# Refining a minibinder against a PadR family regulator

The target is a PadR family transcriptional regulator from a Gemmatimonadota bacterium.

Target sequence: MLRSNWFQVLLALADAPAHGSEVARRVKSQTEGSTTLWPATLYRTLDEMSDSGLIRELVGSQHPEGASEKRRYYRITPEGSKALRESADRMASWAASANQRLERRRT

Starting binder: SNERLYEMFAGFLEDAAKQAAGLSEHPELPADVRRSLEDILAELEKYDDPEAERLKARTRALLAQ

Every structure and outcome here is a computer's prediction, with nothing measured in a lab.

## The binder's first two helices

Step 1 makes F12->L in the binder's helix 1 and I40->F in helix 2. The starting design, our first incumbent, has no reliable placement on the target, so neither old residue has known partners. The pair is a predicted regression. The variant cannot be placed either, leaving no contacts to explain why.

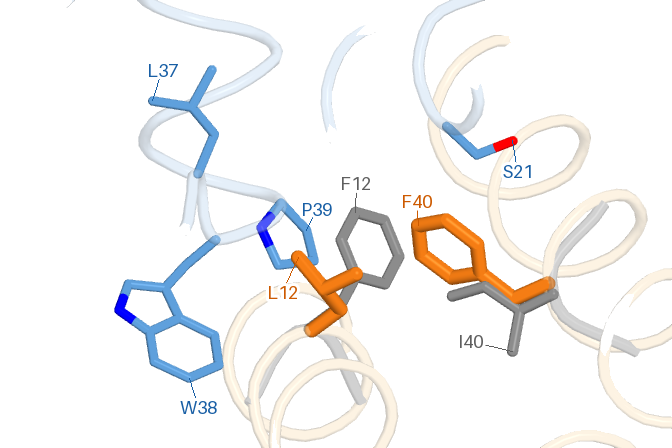
F12->L and I40->F near target S21, W38 and P39, with the old binder overlaid on the new pose (old side chains gray, new ones orange, target residues blue). In every panel, a dashed line is a polar contact in that particular model; a bond that most other predictions lack is treated as absent in the text.

Step 2 combines R4->N in helix 1 with D32->I in helix 2, replacing charged residues whose partners are unknown. Carrying both, the binder is expected to attach less firmly. Its position stays uncertain, and neither mutation can be singled out.

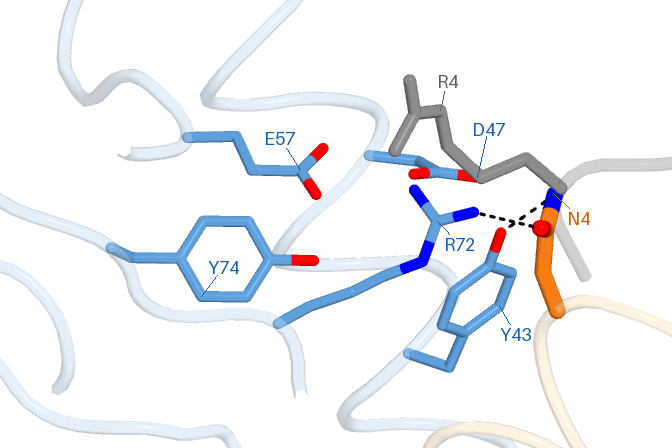
R4->N with target Y43, D47, R72 and Y74.

Step 3 tries R35->Q, removing a positive charge with no assigned contacts from helix 2. With it applied, predicted binding is reduced. There is still no dependable pose to interpret.

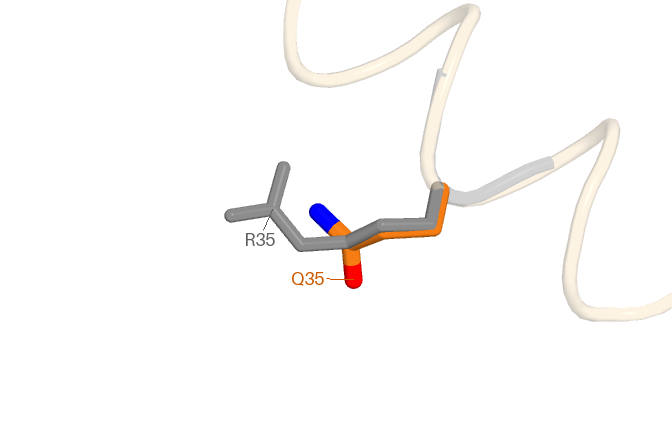
R35->Q, with the old binder overlaid on the new pose and no target residue near enough to draw.

Step 4 reverses a charge with E7->R and lengthens an acid with D15->E, at helix 1 positions with no established partners. The result is a computed setback, again without a trustworthy interface to explain it.

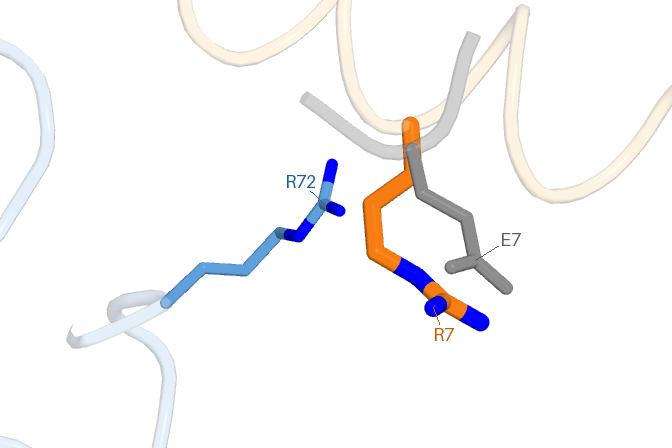
E7->R with target R72.

Step 5 adds a methyl group in helix 2 through S36->T, where the serine's contacts are unknown. This binder is predicted to hold less firmly. Its placement is unresolved too, and the starting design remains the incumbent.

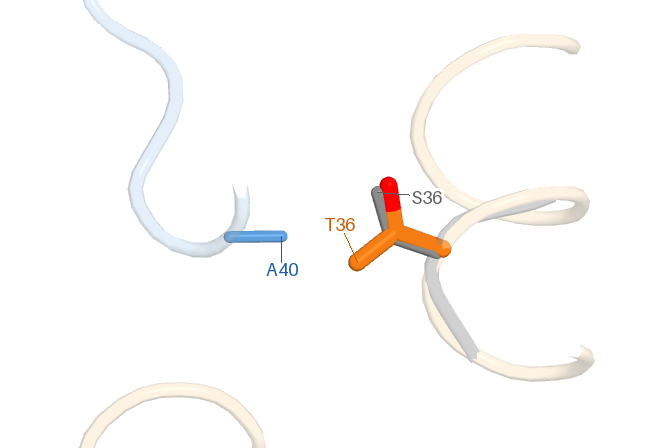
S36->T near target A40, with the old binder overlaid on the new pose.

Step 6 makes R4->G, stripping a long, positive side chain with no known partners from the start of helix 1. Predicted binding is greatly enhanced, and this becomes the incumbent. A credible pose now appears, with G4 just brushing target Y43 and R72. The arginine may have crowded that spot or repelled R72. Asparagine also removed the charge in step 2, but it is larger than glycine and came with another mutation, so size and charge cannot be separated.

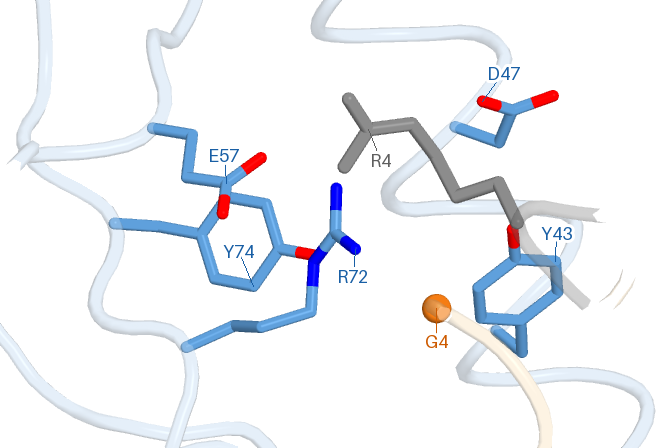
R4->G with target Y43, D47, R72 and Y74.

## Hydrophobic contacts and their charged rim

Step 7 pairs L5->I with E43->K. Binder L5 rests on target Y43, while binder E43, in helix 2, lies against target A40 and forms a salt bridge with R44. The pair is a large predicted regression, and the pose becomes unreliable. Lysine would face an arginine of like charge, and isoleucine's early branch may fit the tyrosine poorly. Either could be responsible.

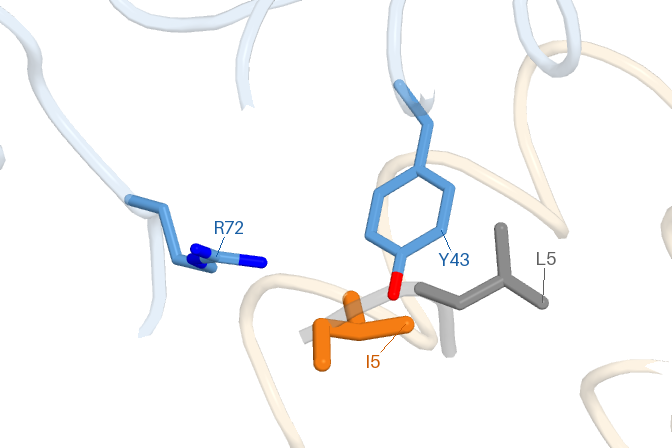
L5->I with target Y43 and R72.

Step 8 makes E7->I and F12->V. Binder E7 lies along target R72, and binder F12 nestles among target G20, S21, A24, P39 and L42. Carrying these, the binder is expected to attach far less firmly. No clear pose survives. Valine probably cannot fill the ring's space, while isoleucine removes an acid beside an arginine, but their effects are not isolated.

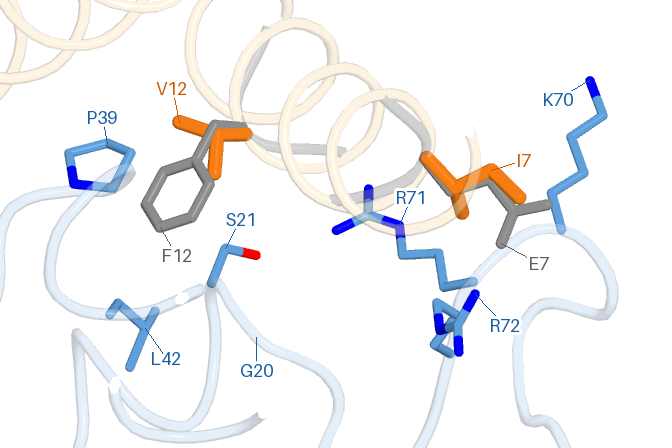
F12->V and E7->I near target S21, P39, L42 and R72, with the variant overlaid on the earlier pose.

Step 9 tries G11->T with D32->N. Binder G11 grazes target R71, and binder D32 pairs with target K28 while leaning on W38. Predicted binding drops sharply, and the placement turns uncertain. Threonine adds bulk at a close approach and asparagine gives up the salt bridge's charge, so both are plausible causes.

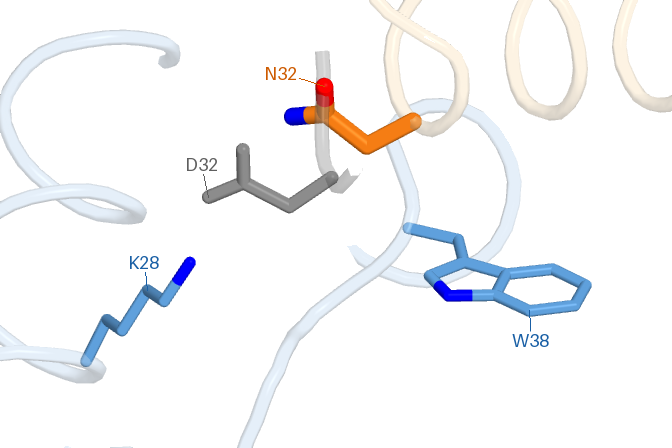
D32->N with target K28 and W38.

Step 10 combines L23->G with S36->T. Binder L23 sits in a loop without lasting target contact, whereas binder S36 meets target P39. The modelled result is a regression. G23 stays clear of the target and T36 still meets P39, but binder D32 loses touch with target W38. Threonine also fared worse alone in step 5, so its branch may nudge helix 2, though a looser loop could contribute.

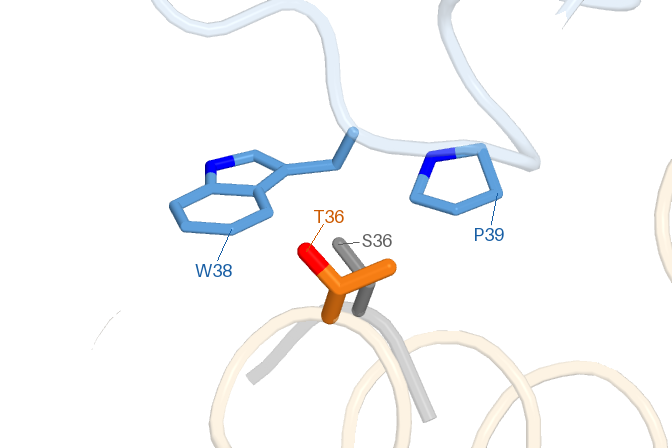
S36->T with target W38 and P39.

Step 11 makes G11->W alone, putting the largest side chain where the binder's glycine skims target R71. The binder is predicted to attach much more weakly and has no dependable pose. Together with the threonine in step 9, this suggests that helix 1 passes too close to the target here to accommodate bulk.

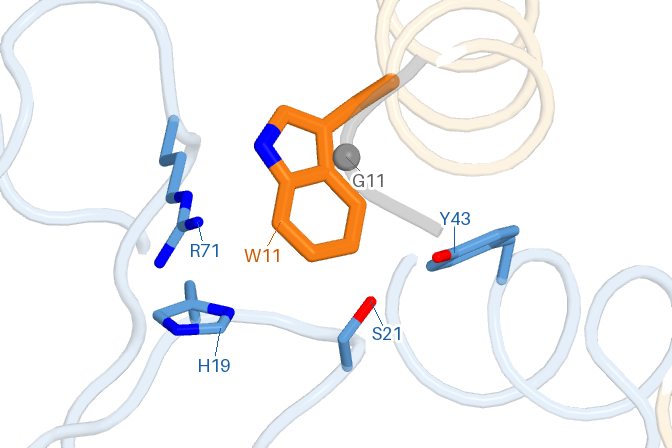
G11->W with target H19, S21, Y43 and R71.

Step 12 tries M8->F. The binder's methionine reaches into a largely hydrophobic patch formed by target G20, L42, Y43 and L46. Predicted binding is roughly maintained, and the incumbent stays. F8 keeps those partners and reaches target Y74, and binder L5 gains a backbone hydrogen bond to target Y43. However, binder F12 loses target L42. The patch seems to accept either large hydrophobic residue, with gains and losses balancing.

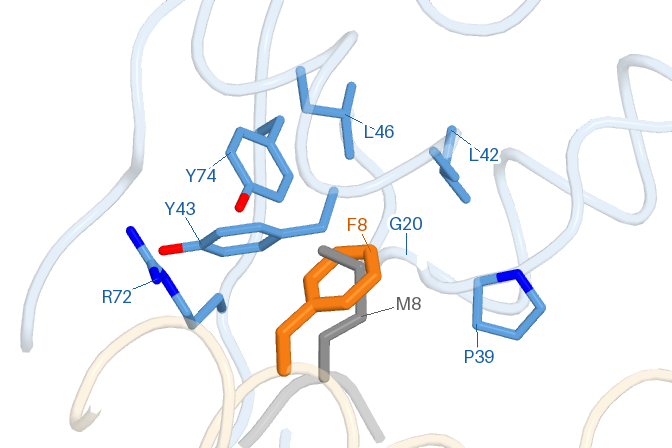
M8->F with target G20, L42, Y43, L46 and Y74.

## Around target P39

Step 13 makes S36->F, replacing the binder's small serine against target P39. This is a large computed regression, leaving the binder without a reliable position. Aromatic rings often stack well on proline, but they need room. Since both threonine and phenylalanine fare worse than serine, space is the likely limit.

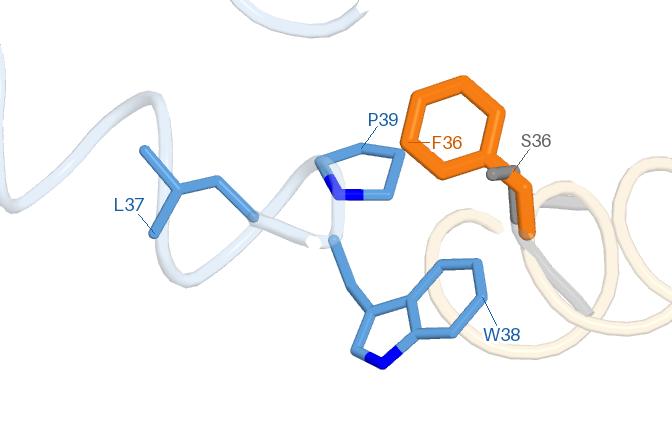
S36->F near target L37, W38 and P39, with the variant overlaid on the earlier pose.

Step 14 pairs E3->V with D39->N. Binder E3 has no consistent partner, while binder D39 sits against target W38 and P39 and hydrogen bonds to the backbone of A40. Carrying both, the binder is expected to grip far less firmly, and its pose is no longer clear. Aspartate is well suited to accepting hydrogen bonds from exposed backbone amides at the start of a helix, where A40 sits. Asparagine may do this less well, although the valine could also matter.

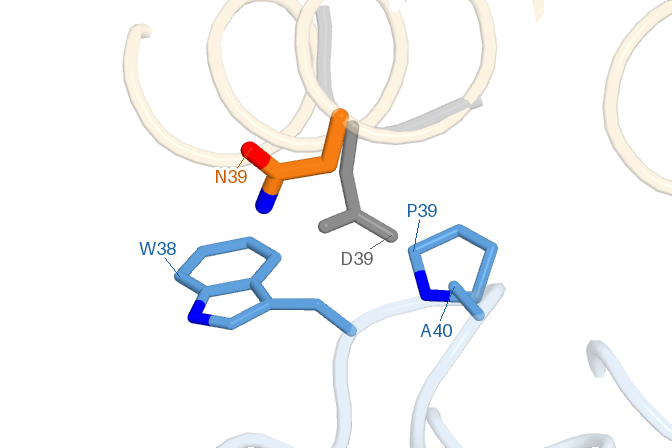
D39->N near target W38, P39 and A40, with the variant overlaid on the earlier pose.

Step 15 makes F9->M and D15->Q in helix 1. Binder F9 covers target P39 and A40, and binder D15 hydrogen bonds to target S21 and forms salt bridges with R25 and R71. Modelled binding is greatly reduced, with no settled placement. Losing a rigid ring over the proline, losing the charge between the arginines, or both could account for it.

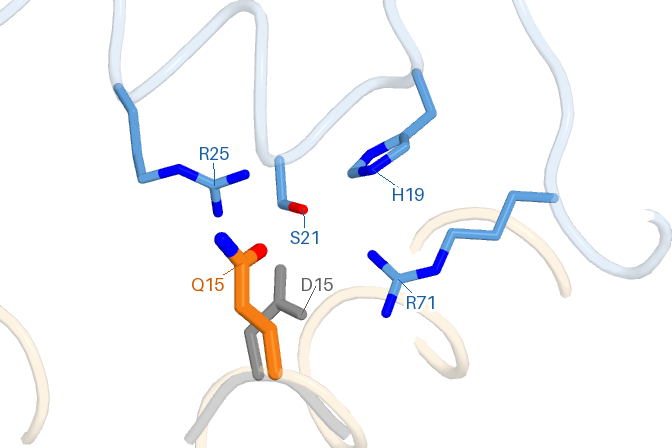
D15->Q near target S21, R25 and R71, with the variant overlaid on the earlier pose.

## The binder's loop and the edges of the interface

Step 16 introduces L29->P in the loop before helix 2 and R54->E in helix 3. Neither old residue keeps in contact with the target. The pair is a predicted improvement and joins R4->G in the incumbent. P29 lightly touches target K28, while E54 has no steady partner. Elsewhere, binder E28 gains a salt bridge to target K28, and binder E7 now lies against target R71 and hydrogen bonds to the backbone of R72. Proline may stiffen the loop in a useful shape, and glutamate makes the binder more negative toward a basic site. Neither is tested alone.

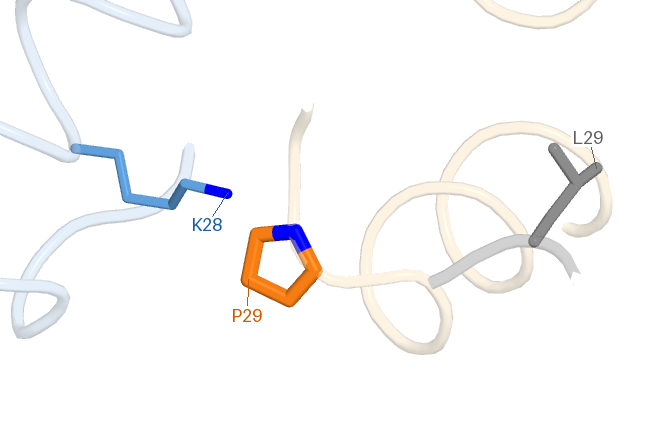
L29->P near target K28, with the old binder overlaid on the new pose.

Step 17 tries D32->E, lengthening the binder acid that pairs with target K28 and rests on W38. The binder is expected to attach about as firmly, so the incumbent is kept. E32 retains both interactions. Charge seems to matter more than exact length here, which also fits the poorer variants that carried isoleucine or asparagine.

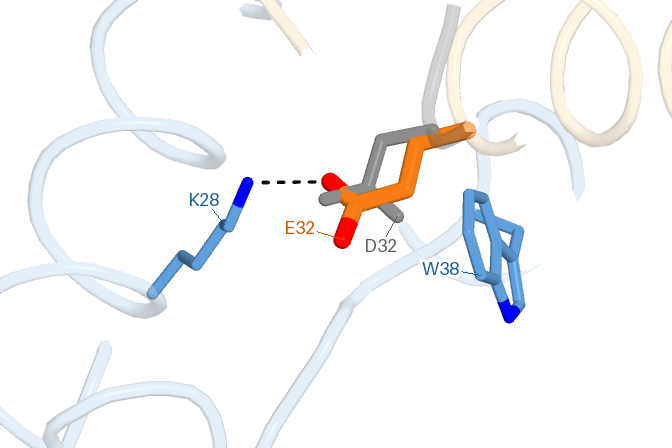
D32->E with target K28 and W38.

Step 18 combines E3->R with E43->M. Binder E3 now brushes target R72, and binder E43 still meets target A40 and pairs with R44. With these applied, predicted binding falls steeply. R3 has no stable contact, and M43 keeps A40 but cannot form the salt bridge. Binder E7 also loses its contact with target R71 and its hydrogen bond to R72, and binder M8 slips off target L46. Each mutation removes an acid near an arginine, so both may contribute.

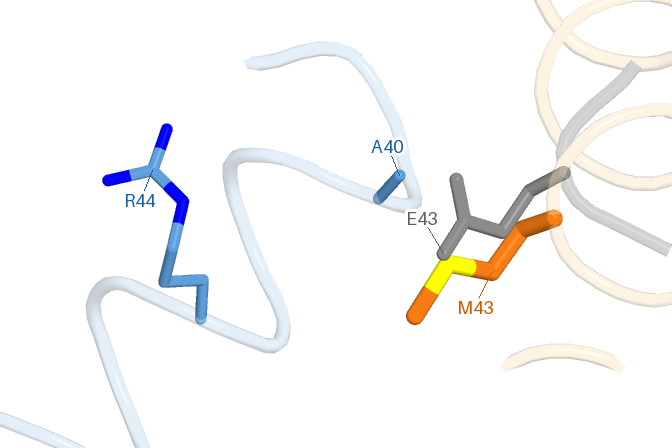
E43->M with target A40 and R44.

Step 19 makes R35->K, keeping the positive charge where the binder's arginine lies against target W38. The result is a predicted regression. K35 still touches W38, but distant binder E7 loses its contact with target R71 and its backbone hydrogen bond to R72. Arginine's flat guanidinium group may sit better on tryptophan than either lysine or the glutamine of step 3, though the contacts do not explain the distant loss.

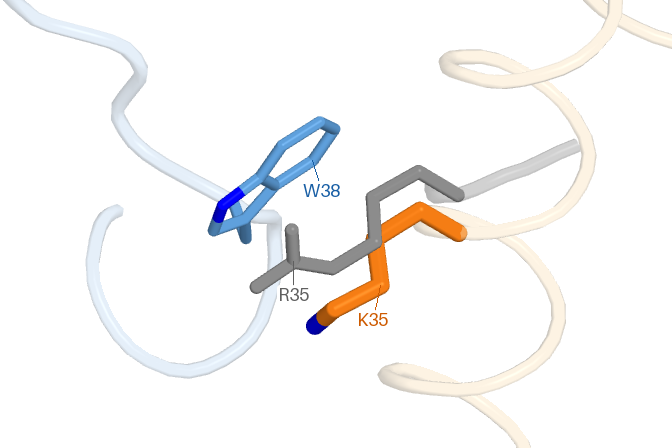
R35->K with target W38.

## What the target wants

The best design carries R4->G, L29->P and R54->E. It is predicted to bind far better than the start, with a confidently modelled interface.

Final binder: SNEGLYEMFAGFLEDAAKQAAGLSEHPEPPADVRRSLEDILAELEKYDDPEAEELKARTRALLAQ

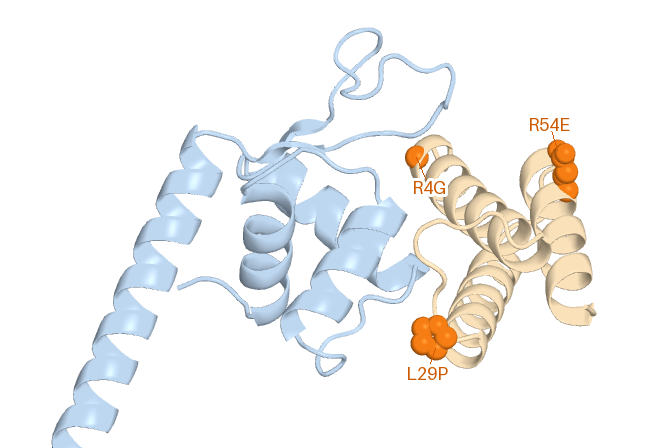
The whole final complex, with the target pale blue, the binder pale orange and the side chains that differ from the start as orange spheres.

The predictions favor a hydrophobic center supplied mostly by the binder's helix 1. L5 meets target Y43, and methionine or phenylalanine at binder position 8 covers target L42, Y43 and L46. Binder F9, F12 and I40 gather around target P39.

Around that center, they favor acids facing the target's basic residues. Binder E7, E14 and D15 engage target R71, binder E28 and either acid at position 32 pair with target K28, and binder E43 pairs with target R44. Binder D39 adds a hydrogen bond to the backbone of target A40, and arginine is preferred at binder position 35 against target W38. Much of the support for the acids and hydrophobic residues comes from modelled contacts and paired mutations, so their individual importance is uncertain.

Where the proteins approach closely, the predictions favor small binder residues: glycine at 4, serine at 36, and glycine at 11, whose backbone hydrogen bonds to target R71 in the final model. They argue against adding bulk at these positions, and more tentatively against shrinking F12, neutralizing the interface acids or placing positive charges beside the target's arginines. Binder K18 and K46 still sit near target R71 and R44, respectively, and whether replacing them would help is untested.